Reading a minibinder's interface with a TPP-binding protein

The surface this binder covers is made of a loop near the start of the target chain, the helix following it, and helices from much later in the sequence, with hydrophobic side chains set among charged ones. The target is a thiamine pyrophosphate (TPP)-binding protein from Archaeoglobi, possibly just one domain of it. All structures and binding changes here come from calculation, not experiment.

Target sequence: MILPGNASCHGCPITIAMKALDEVENPVVLMPASCSTVIAGIHPNSALKLPVVHVPFPSTPSVAAGMSRGYRKLGIKANVIAWMGDGAADISFAALKAVAERNEDVMVVVVDNEAFMNTGNQSSSSTPKYAKTTTDPAGKRENKRSVSLALIDYGYVATASVGYIRDLRRKMRKAGEKEGFRLLHIHCPCPPGWKFEAELTVEIARLAVQSLFWILWEKDSKFRISEISKKAYENRIPAEKYIKLQGRFRGIRKEEIEELEKSAVEEFEKLLKLEEVL

Starting binder sequence: RYSLSIRLIRRDDYTKVKASYSSDSGSLEDFRKAAEELAELLSKRLGKDFTLDFIYVSRDGRSATFFLESDDYMVFVFFNSNGDVVAVIYEAE

Predicted structure:
Amino acid sequence: MILPGNASCHGCPITIAMKALDEVENPVVLMPASCSTVIAGIHPNSALKLPVVHVPFPSTPSVAAGMSRGYRKLGIKANVIAWMGDGAADISFAALKAVAERNEDVMVVVVDNEAFMNTGNQSSSSTPKYAKTTTDPAGKRENKRSVSLALIDYGYVATASVGYIRDLRRKMRKAGEKEGFRLLHIHCPCPPGWKFEAELTVEIARLAVQSLFWILWEKDSKFRISEISKKAYENRIPAEKYIKLQGRFRGIRKEEIEELEKSAVEEFEKLLKLEEVL
Amino acid sequence: RYSLSIRLIRRDDYTKVKASYSSDSGSLEDFRKAAEELAELLSKRLGKDFTLDFIYVSRDGRSATFFLESDDYMVFVFFNSNGDVVAVIYEAE
Repeated sequence: MILPGNASCHGCPITIAMKALDEVENPVVLMPASCSTVIAGIHPNSALKLPVVHVPFPSTPSVAAGMSRGYRKLGIKANVIAWMGDGAADISFAALKAVAERNEDVMVVVVDNEAFMNTGNQSSSSTPKYAKTTTDPAGKRENKRSVSLALIDYGYVATASVGYIRDLRRKMRKAGEKEGFRLLHIHCPCPPGWKFEAELTVEIARLAVQSLFWILWEKDSKFRISEISKKAYENRIPAEKYIKLQGRFRGIRKEEIEELEKSAVEEFEKLLKLEEVL
Repeated sequence: RYSLSIRLIRRDDYTKVKASYSSDSGSLEDFRKAAEELAELLSKRLGKDFTLDFIYVSRDGRSATFFLESDDYMVFVFFNSNGDVVAVIYEAE
């Protein structure tokens, strides 16, 4: 359930990701101040049954754990959801790991738009190499890192995309039905931050998957790459189609695109080996 | 009160519908009615029944996003602030 946002966020992928919360029973959503807090409580025609608690940054994982324990002690059935961006996940990582390590009965949703978009488009660990941000105006120098892979051994962990809504809904529902620690890492291309037209949001999210720049997988008792990403590997879309739509890559050289493409394929092949043993 | 005119343009791995939209009030109800009209057109052209879901309307009432779903298709409808309407049609996953 999502209320109207402001005009500067037209085509906002976070609103698409929030629609997947319809799959979760008894949700209680905690979020730091963000674009998400402006969106909370949208009403297309159903009663809003989605409590939202705004929390100080970076305490969201710790507060979620405390609330979940409190609800359990009171005998109240609730799915406590720590909702955060990739930048907040970087800052809160120690708390996030502690919550995961204790297997707290909390669902974490990371909406990954590959930067600190709410505070001025600063690079995060999710920002891809060569993407221009306010902290890296000539382009980021390091390869991106994945918060979901960093926590892959804890509870239920999955990646999803606003470009593949049925897969996203299924993973959100599955996470909502489980107990213990759950993390859903959702790729959310940001029109103003990545510099593309709002109408391209879903297309760019799909191209990220089809070019292997975002790999769909889930780790339950076993790690499995989603069939969508396996098909993308077999019939991969050239990285140029994904990269060239985004103004944040303006001036990127062909050699740099080829480097990113090779890295994406190598990452998939590493995950394929992981599927054999995990 | 609104007006919606539609032109279908096919692209590589998706179909794009371009249209224009105008409304005196910019209300959510006007956007919803326009999106329902588009859903009926697509249902007739594709031979499928679409459900309509609301995603987003801007605070100034000048832009909106809707989602249409059938068994075989997923459609995102973008009402842009300049009056352009773009519907992007994907085959279901």

The 93-residue binder meets the target with its strands and loops. Each mutant is built on and compared with the template, meaning the best design so far. Mutations are always in the binder, and target residues are marked as such.

Q: In the starting design, loop residue D13 grazes target Q210, D53 on strand 3 forms a salt bridge with target K19, and V86 on strand 6 rests against target E199. What do D13T, D53Y and V86N do together?

A: Predicted binding is about the same, so the template stays. In a shifted pose, T13 hydrogen-bonds to target E203, Y53 lies along target K19 and hydrogen-bonds to it, and N86 has no steady partner. Gains and losses may cancel.

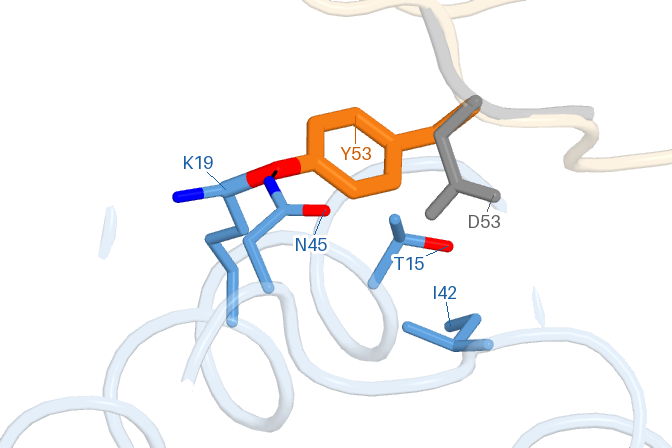
D53Y near target T15 and K19, with the old binder laid onto the new pose; the old side chain is gray, the new one orange and target residues blue. Dashes in these pictures mark polar contacts in a single prediction; a bond that most other predictions lack is treated as absent in the text.

Q: Binder T15 on strand 2 has no lasting target contact, while F78 on strand 5 touches target G11, A198 and E199. How does the mutant with T15A and F78Y fare?

A: It is predicted to bind better and becomes the template. A15 stays off the target, Y78 keeps the contacts with target G11 and E199, and the pose moves, letting binder S63 hydrogen-bond to target H10. Tyrosine may suit this partly polar spot, though neither mutation is tested alone.

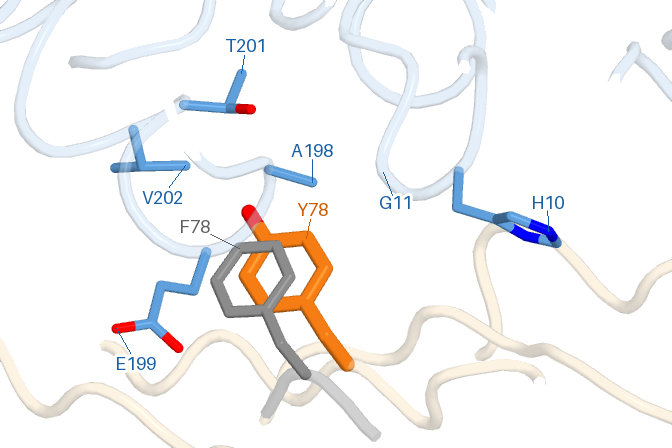
F78Y beside target H10, G11, A198 and E199.

Q: Loop residue R59 touches target P4, and E69 on strand 4 forms salt bridges with target R166 and R169. The terminal E93 lies against target Y164 and R166 and hydrogen-bonds to the backbone of target residues 165–167. What follows from R59V, E69Q and E93M?

A: By the model, this mutant is far less likely to bind, and it is dropped. No reliable pose emerges. Removing acidic side chains beside the target's arginines is a plausible cause.

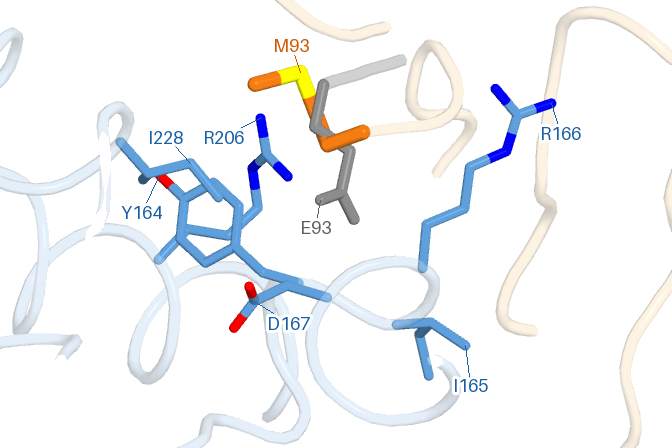
E93M with target Y164, I165, R166 and D167.

Q: Loop residue S63 hydrogen-bonds to target H10, and Y78 sits against target G11 and E199. What is the effect of S63N with Y78D?

A: The predicted effect is negative, and the template stands. N63 keeps the hydrogen bond, but D78 puts a negative charge close to target E199. Repulsion and the missing aromatic ring probably both count.

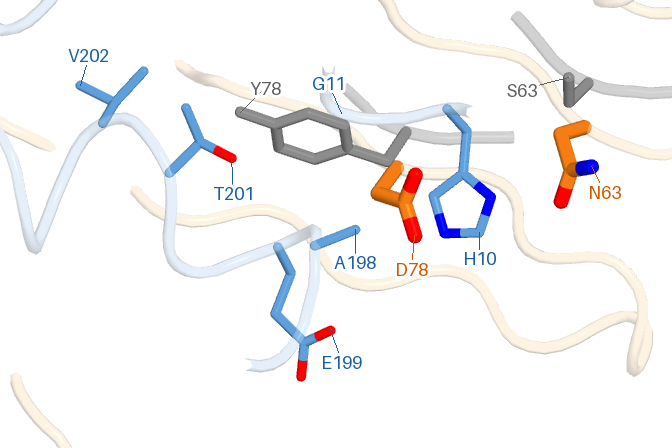
Y78D and S63N near target H10, G11 and E199.

Q: Loop residue S70 makes a backbone hydrogen bond to target R166. Y90 on strand 6 contacts target V202, E203 and R206 and hydrogen-bonds to the E203 backbone. What about S70T and Y90W?

A: The calculation strongly disfavors the pair, which is discarded. T70 preserves its bond, whereas W90 still touches target V202 and R206 but loses E203. This suggests that the tyrosine hydroxyl matters more than a larger ring.

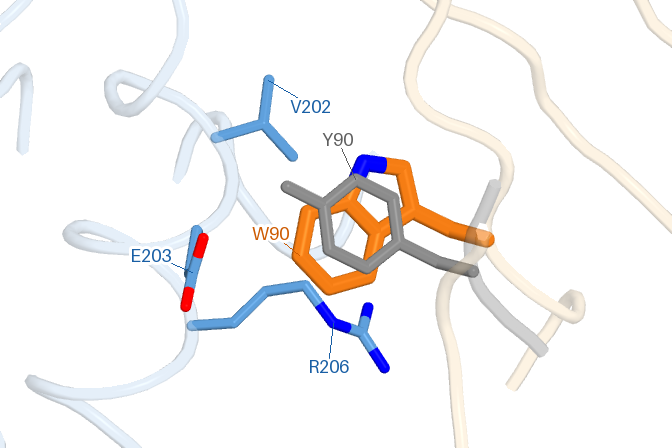
Y90W against target V202, E203 and R206.

Q: S70 has its backbone bond to target R166, and F76 on strand 5 nestles against target I16 and V202. How do S70W and F76I affect the design?

A: Predicted binding is much worse, so neither is kept. The pose shifts, W70 has no steady contact, I76 reaches only target I16, and binder E69 loses its salt bridge to target R166. Tryptophan may be too bulky for the loop, or isoleucine too short to span the hydrophobic patch.

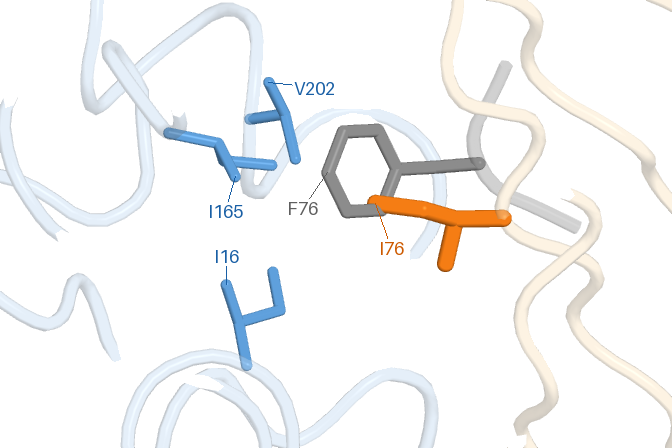
F76I facing target I16, I165 and V202.

Q: F54 on strand 3 only brushes target K19, while E69 pairs with target R166 and R169. What happens with F54Y and E69R?

A: The predicted effect is strongly negative, and the template is retained. The model cannot place this mutant with confidence. An arginine facing the target's arginines should be repelled, and E69Q also came in a mutant without a reliable pose, which points toward a need for negative charge here.

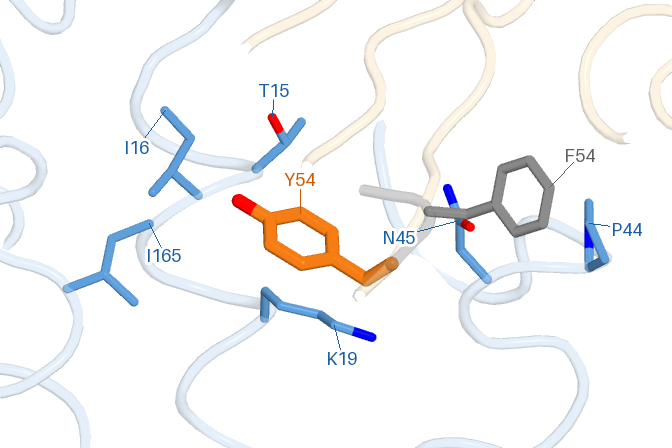
F54Y near target T15, I16 and K19, with the mutant laid onto the template's pose.

Q: F54 is at the fringe of target K19, R59 meets target P4, and E93 bonds to the backbone of target residues 165–167. What comes of F54Y, R59D and E93Q?

A: This mutant is predicted to bind far worse and is set aside. In an altered pose, Y54 touches target L3, D59 hardly reaches target N6, and binder S63 leaves target H10. Q93 bonds to target I165 and R166 through its own backbone but no longer holds target D167. Any of the mutations could be responsible.

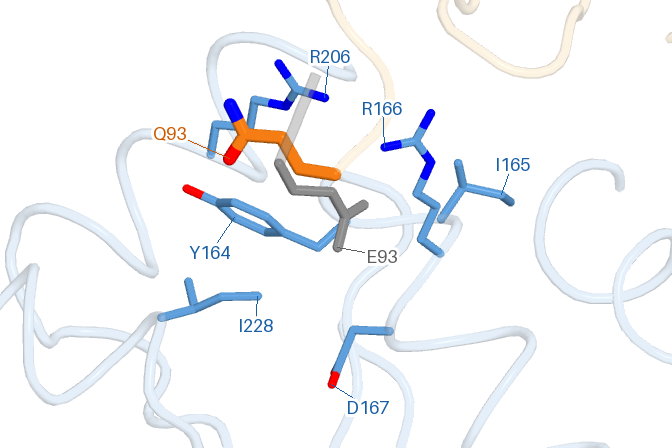
E93Q alongside target Y164, I165, R166 and D167.

Q: Y56 on strand 3 leans on target T15, F67 on strand 4 on target I165, and loop residue A92 skims target R166. How do Y56A, F67K and A92V turn out?

A: They are heavily disfavored by the calculation and go no further. V92 gains contact with target R166, but A56 and K67 scarcely reach the target, and the pose moves. Losing the aromatic rings likely leaves gaps, and lysine is a poor partner for isoleucine.

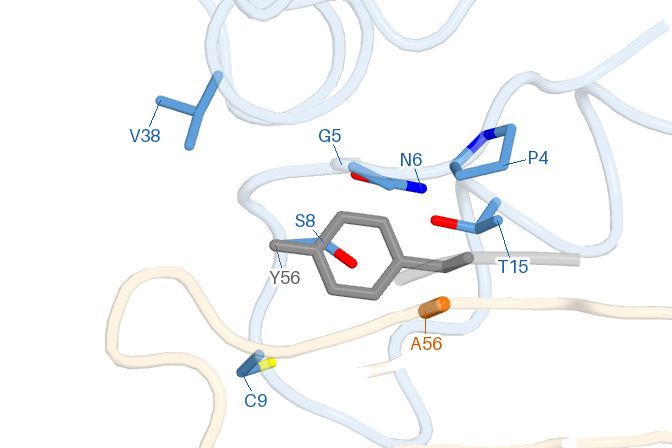
Y56A near target N6, S8, C9 and T15.

Q: With F54 lightly touching target K19 and R59 against target P4, what do F54D and R59I bring?

A: The mutant is less likely to bind, by the model, and the template remains. In a shifted pose, I59 meets target V38 and I42, and D54 forms a salt bridge with target K19 but also sits near target D22. That like charge may offset the new bridge.

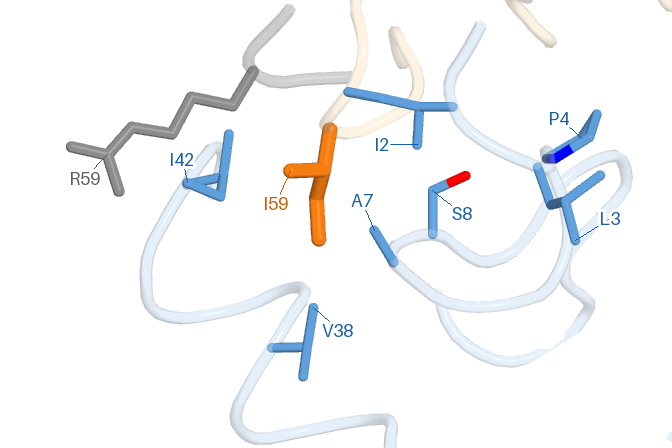
R59I with target P4, V38 and I42.

Q: S20 on strand 2 makes no steady contact, and I55 on strand 3 touches target T15. What is the result of S20R and I55L?

A: The predicted effect is positive, and both mutations enter the template. R20 has no steady contact either, while L55 lies against target K19. Binder D53 now forms a salt bridge with that lysine, and binder Y56 and N80 engage target H10, although S63 loses its hydrogen bond there. Leucine may seat the strand better, but its share is not isolated.

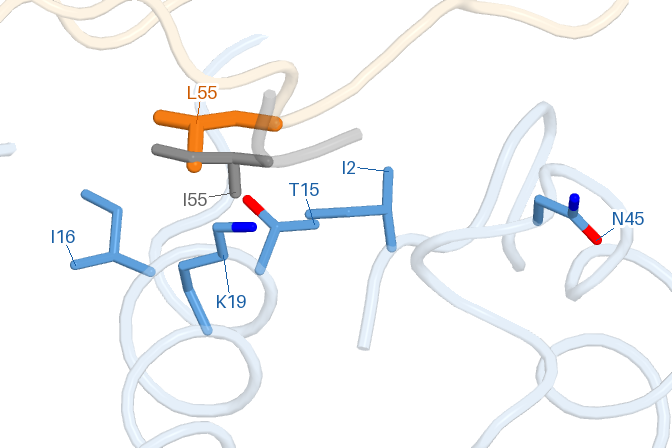
I55L beside target T15, I16 and K19.

Q: Loop residue Y2 has no regular partner, and T65 on strand 4 grazes target H10 and G11. Y90 touches target V202 and R206 and hydrogen-bonds to target E203. How do Y2H, T65H and Y90F perform?

A: By the model, binding becomes much less likely, so the template is unchanged. H2 stays free, H65 touches target G11 and hydrogen-bonds to target T15, and F90 meets target I165 and V202 in a displaced pose. Like tryptophan, phenylalanine loses the bond to target E203, again implicating the hydroxyl, though H65 might also crowd the interface.

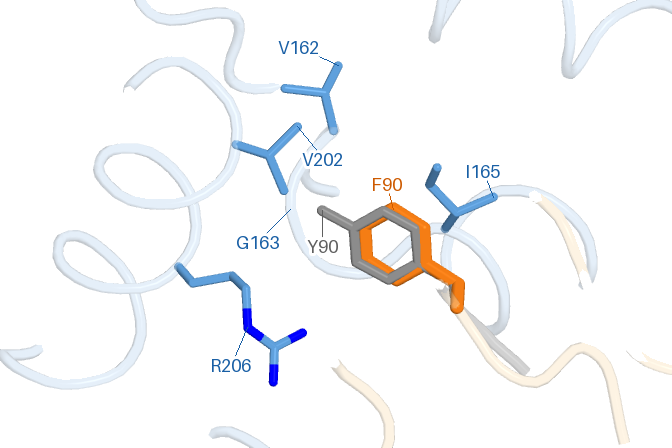
Y90F near target I165, V202 and R206, with the old binder laid onto the new pose.

Q: Y14 on strand 2 has no stable contact in this template, and E93 holds the backbone of target residues 165–167. What do Y14D and E93D change?

A: The calculation shows little difference, and the template is kept. D14 makes no steady contact. D93 still touches target Y164 and bonds to the backbone of target R166 and D167, though not I165, so a shorter acid appears adequate.

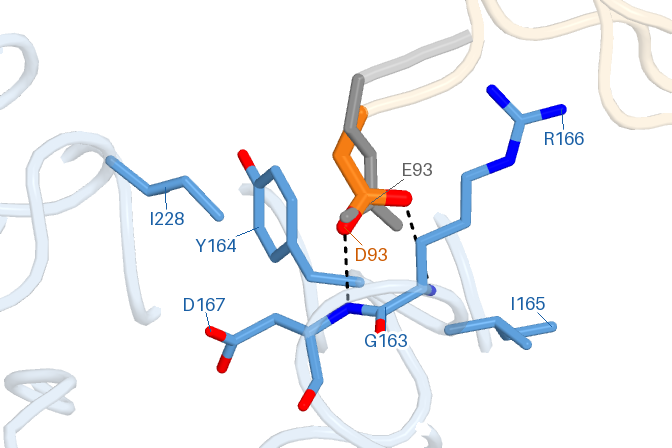
E93D with target Y164, I165, R166 and D167.

Q: Loop residue D12 has no steady contact. On strand 5, M74 touches target I165 and R166, and F76 touches target I16, I165 and V202. What is the outcome of D12N, M74V and F76Y?

A: This mutant is favored by the calculation and becomes the template. N12 stays free, V74 only grazes the target, and Y76 still spans target I16 and V202. Elsewhere, binder Y56 hydrogen-bonds to the backbone of target S8, F67 reaches target K19, and A92 meets target R166. The mutated residues' own contacts do not explain the gain.

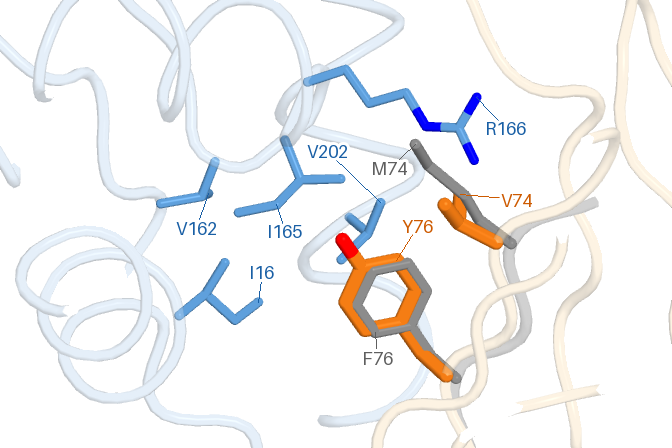
F76Y and M74V near target I16, I165, R166 and V202.

Q: K16 on strand 2 lightly contacts target L200 and E203, and loop residue Y21 has no steady contact. What do K16G and Y21F do?

A: The mutant is predicted to bind worse and is not adopted. Neither new residue holds the target. Glycine may loosen the strand or give up a weak attraction to target E203, but the contacts offer little evidence.

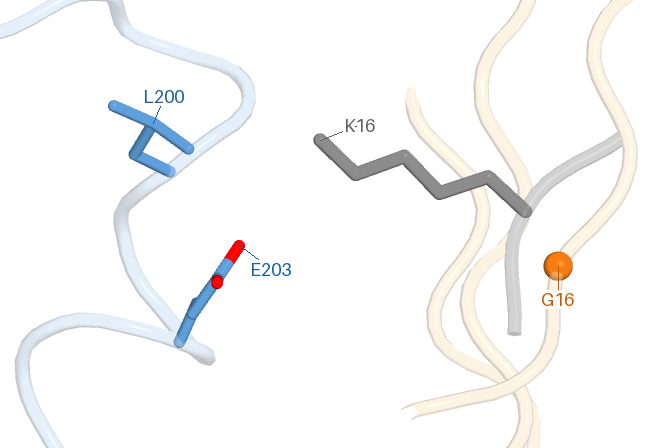
K16G near target L200 and E203.

The best design overall carries D12N, T15A, S20R, I55L, M74V, F76Y and F78Y. It is predicted to bind far better than the starting design, and its modelled interface is confident.

Final binder sequence: RYSLSIRLIRRNDYAKVKARYSSDSGSLEDFRKAAEELAELLSKRLGKDFTLDFLYVSRDGRSATFFLESDDYVVYVYFNSNGDVVAVIYEAE

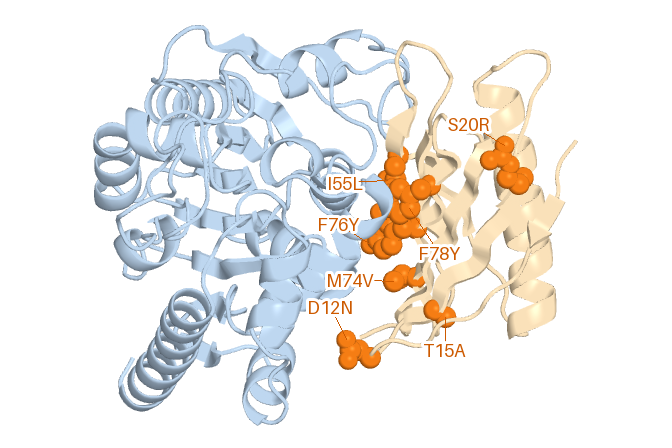
The final complex, with the target pale blue, the binder pale orange and side chains that differ from the start as orange spheres.

For this target, the predictions favor aromatic rings across the binder's sheet: Y56 against the target loop from N6 to H10, F67 on target I165, Y76 over target I16 and V202, and Y78 between target H10 and E199. They favor tyrosine at binder position 90, where the ring meets target V202 and R206 and the hydroxyl can reach the E203 backbone. Acidic side chains suit binder position 69, facing target R166 and R169, and position 93, beside the backbone of target residues 165–167. Binder D53 and L55 suit the area around target K19.

The predictions argue against neutralizing or reversing the charge at binder position 69, placing acids near target E199 or D22, shrinking the interface rings, and putting a bulky residue at binder position 70. Since every mutant combines mutations, each of these preferences remains an inference.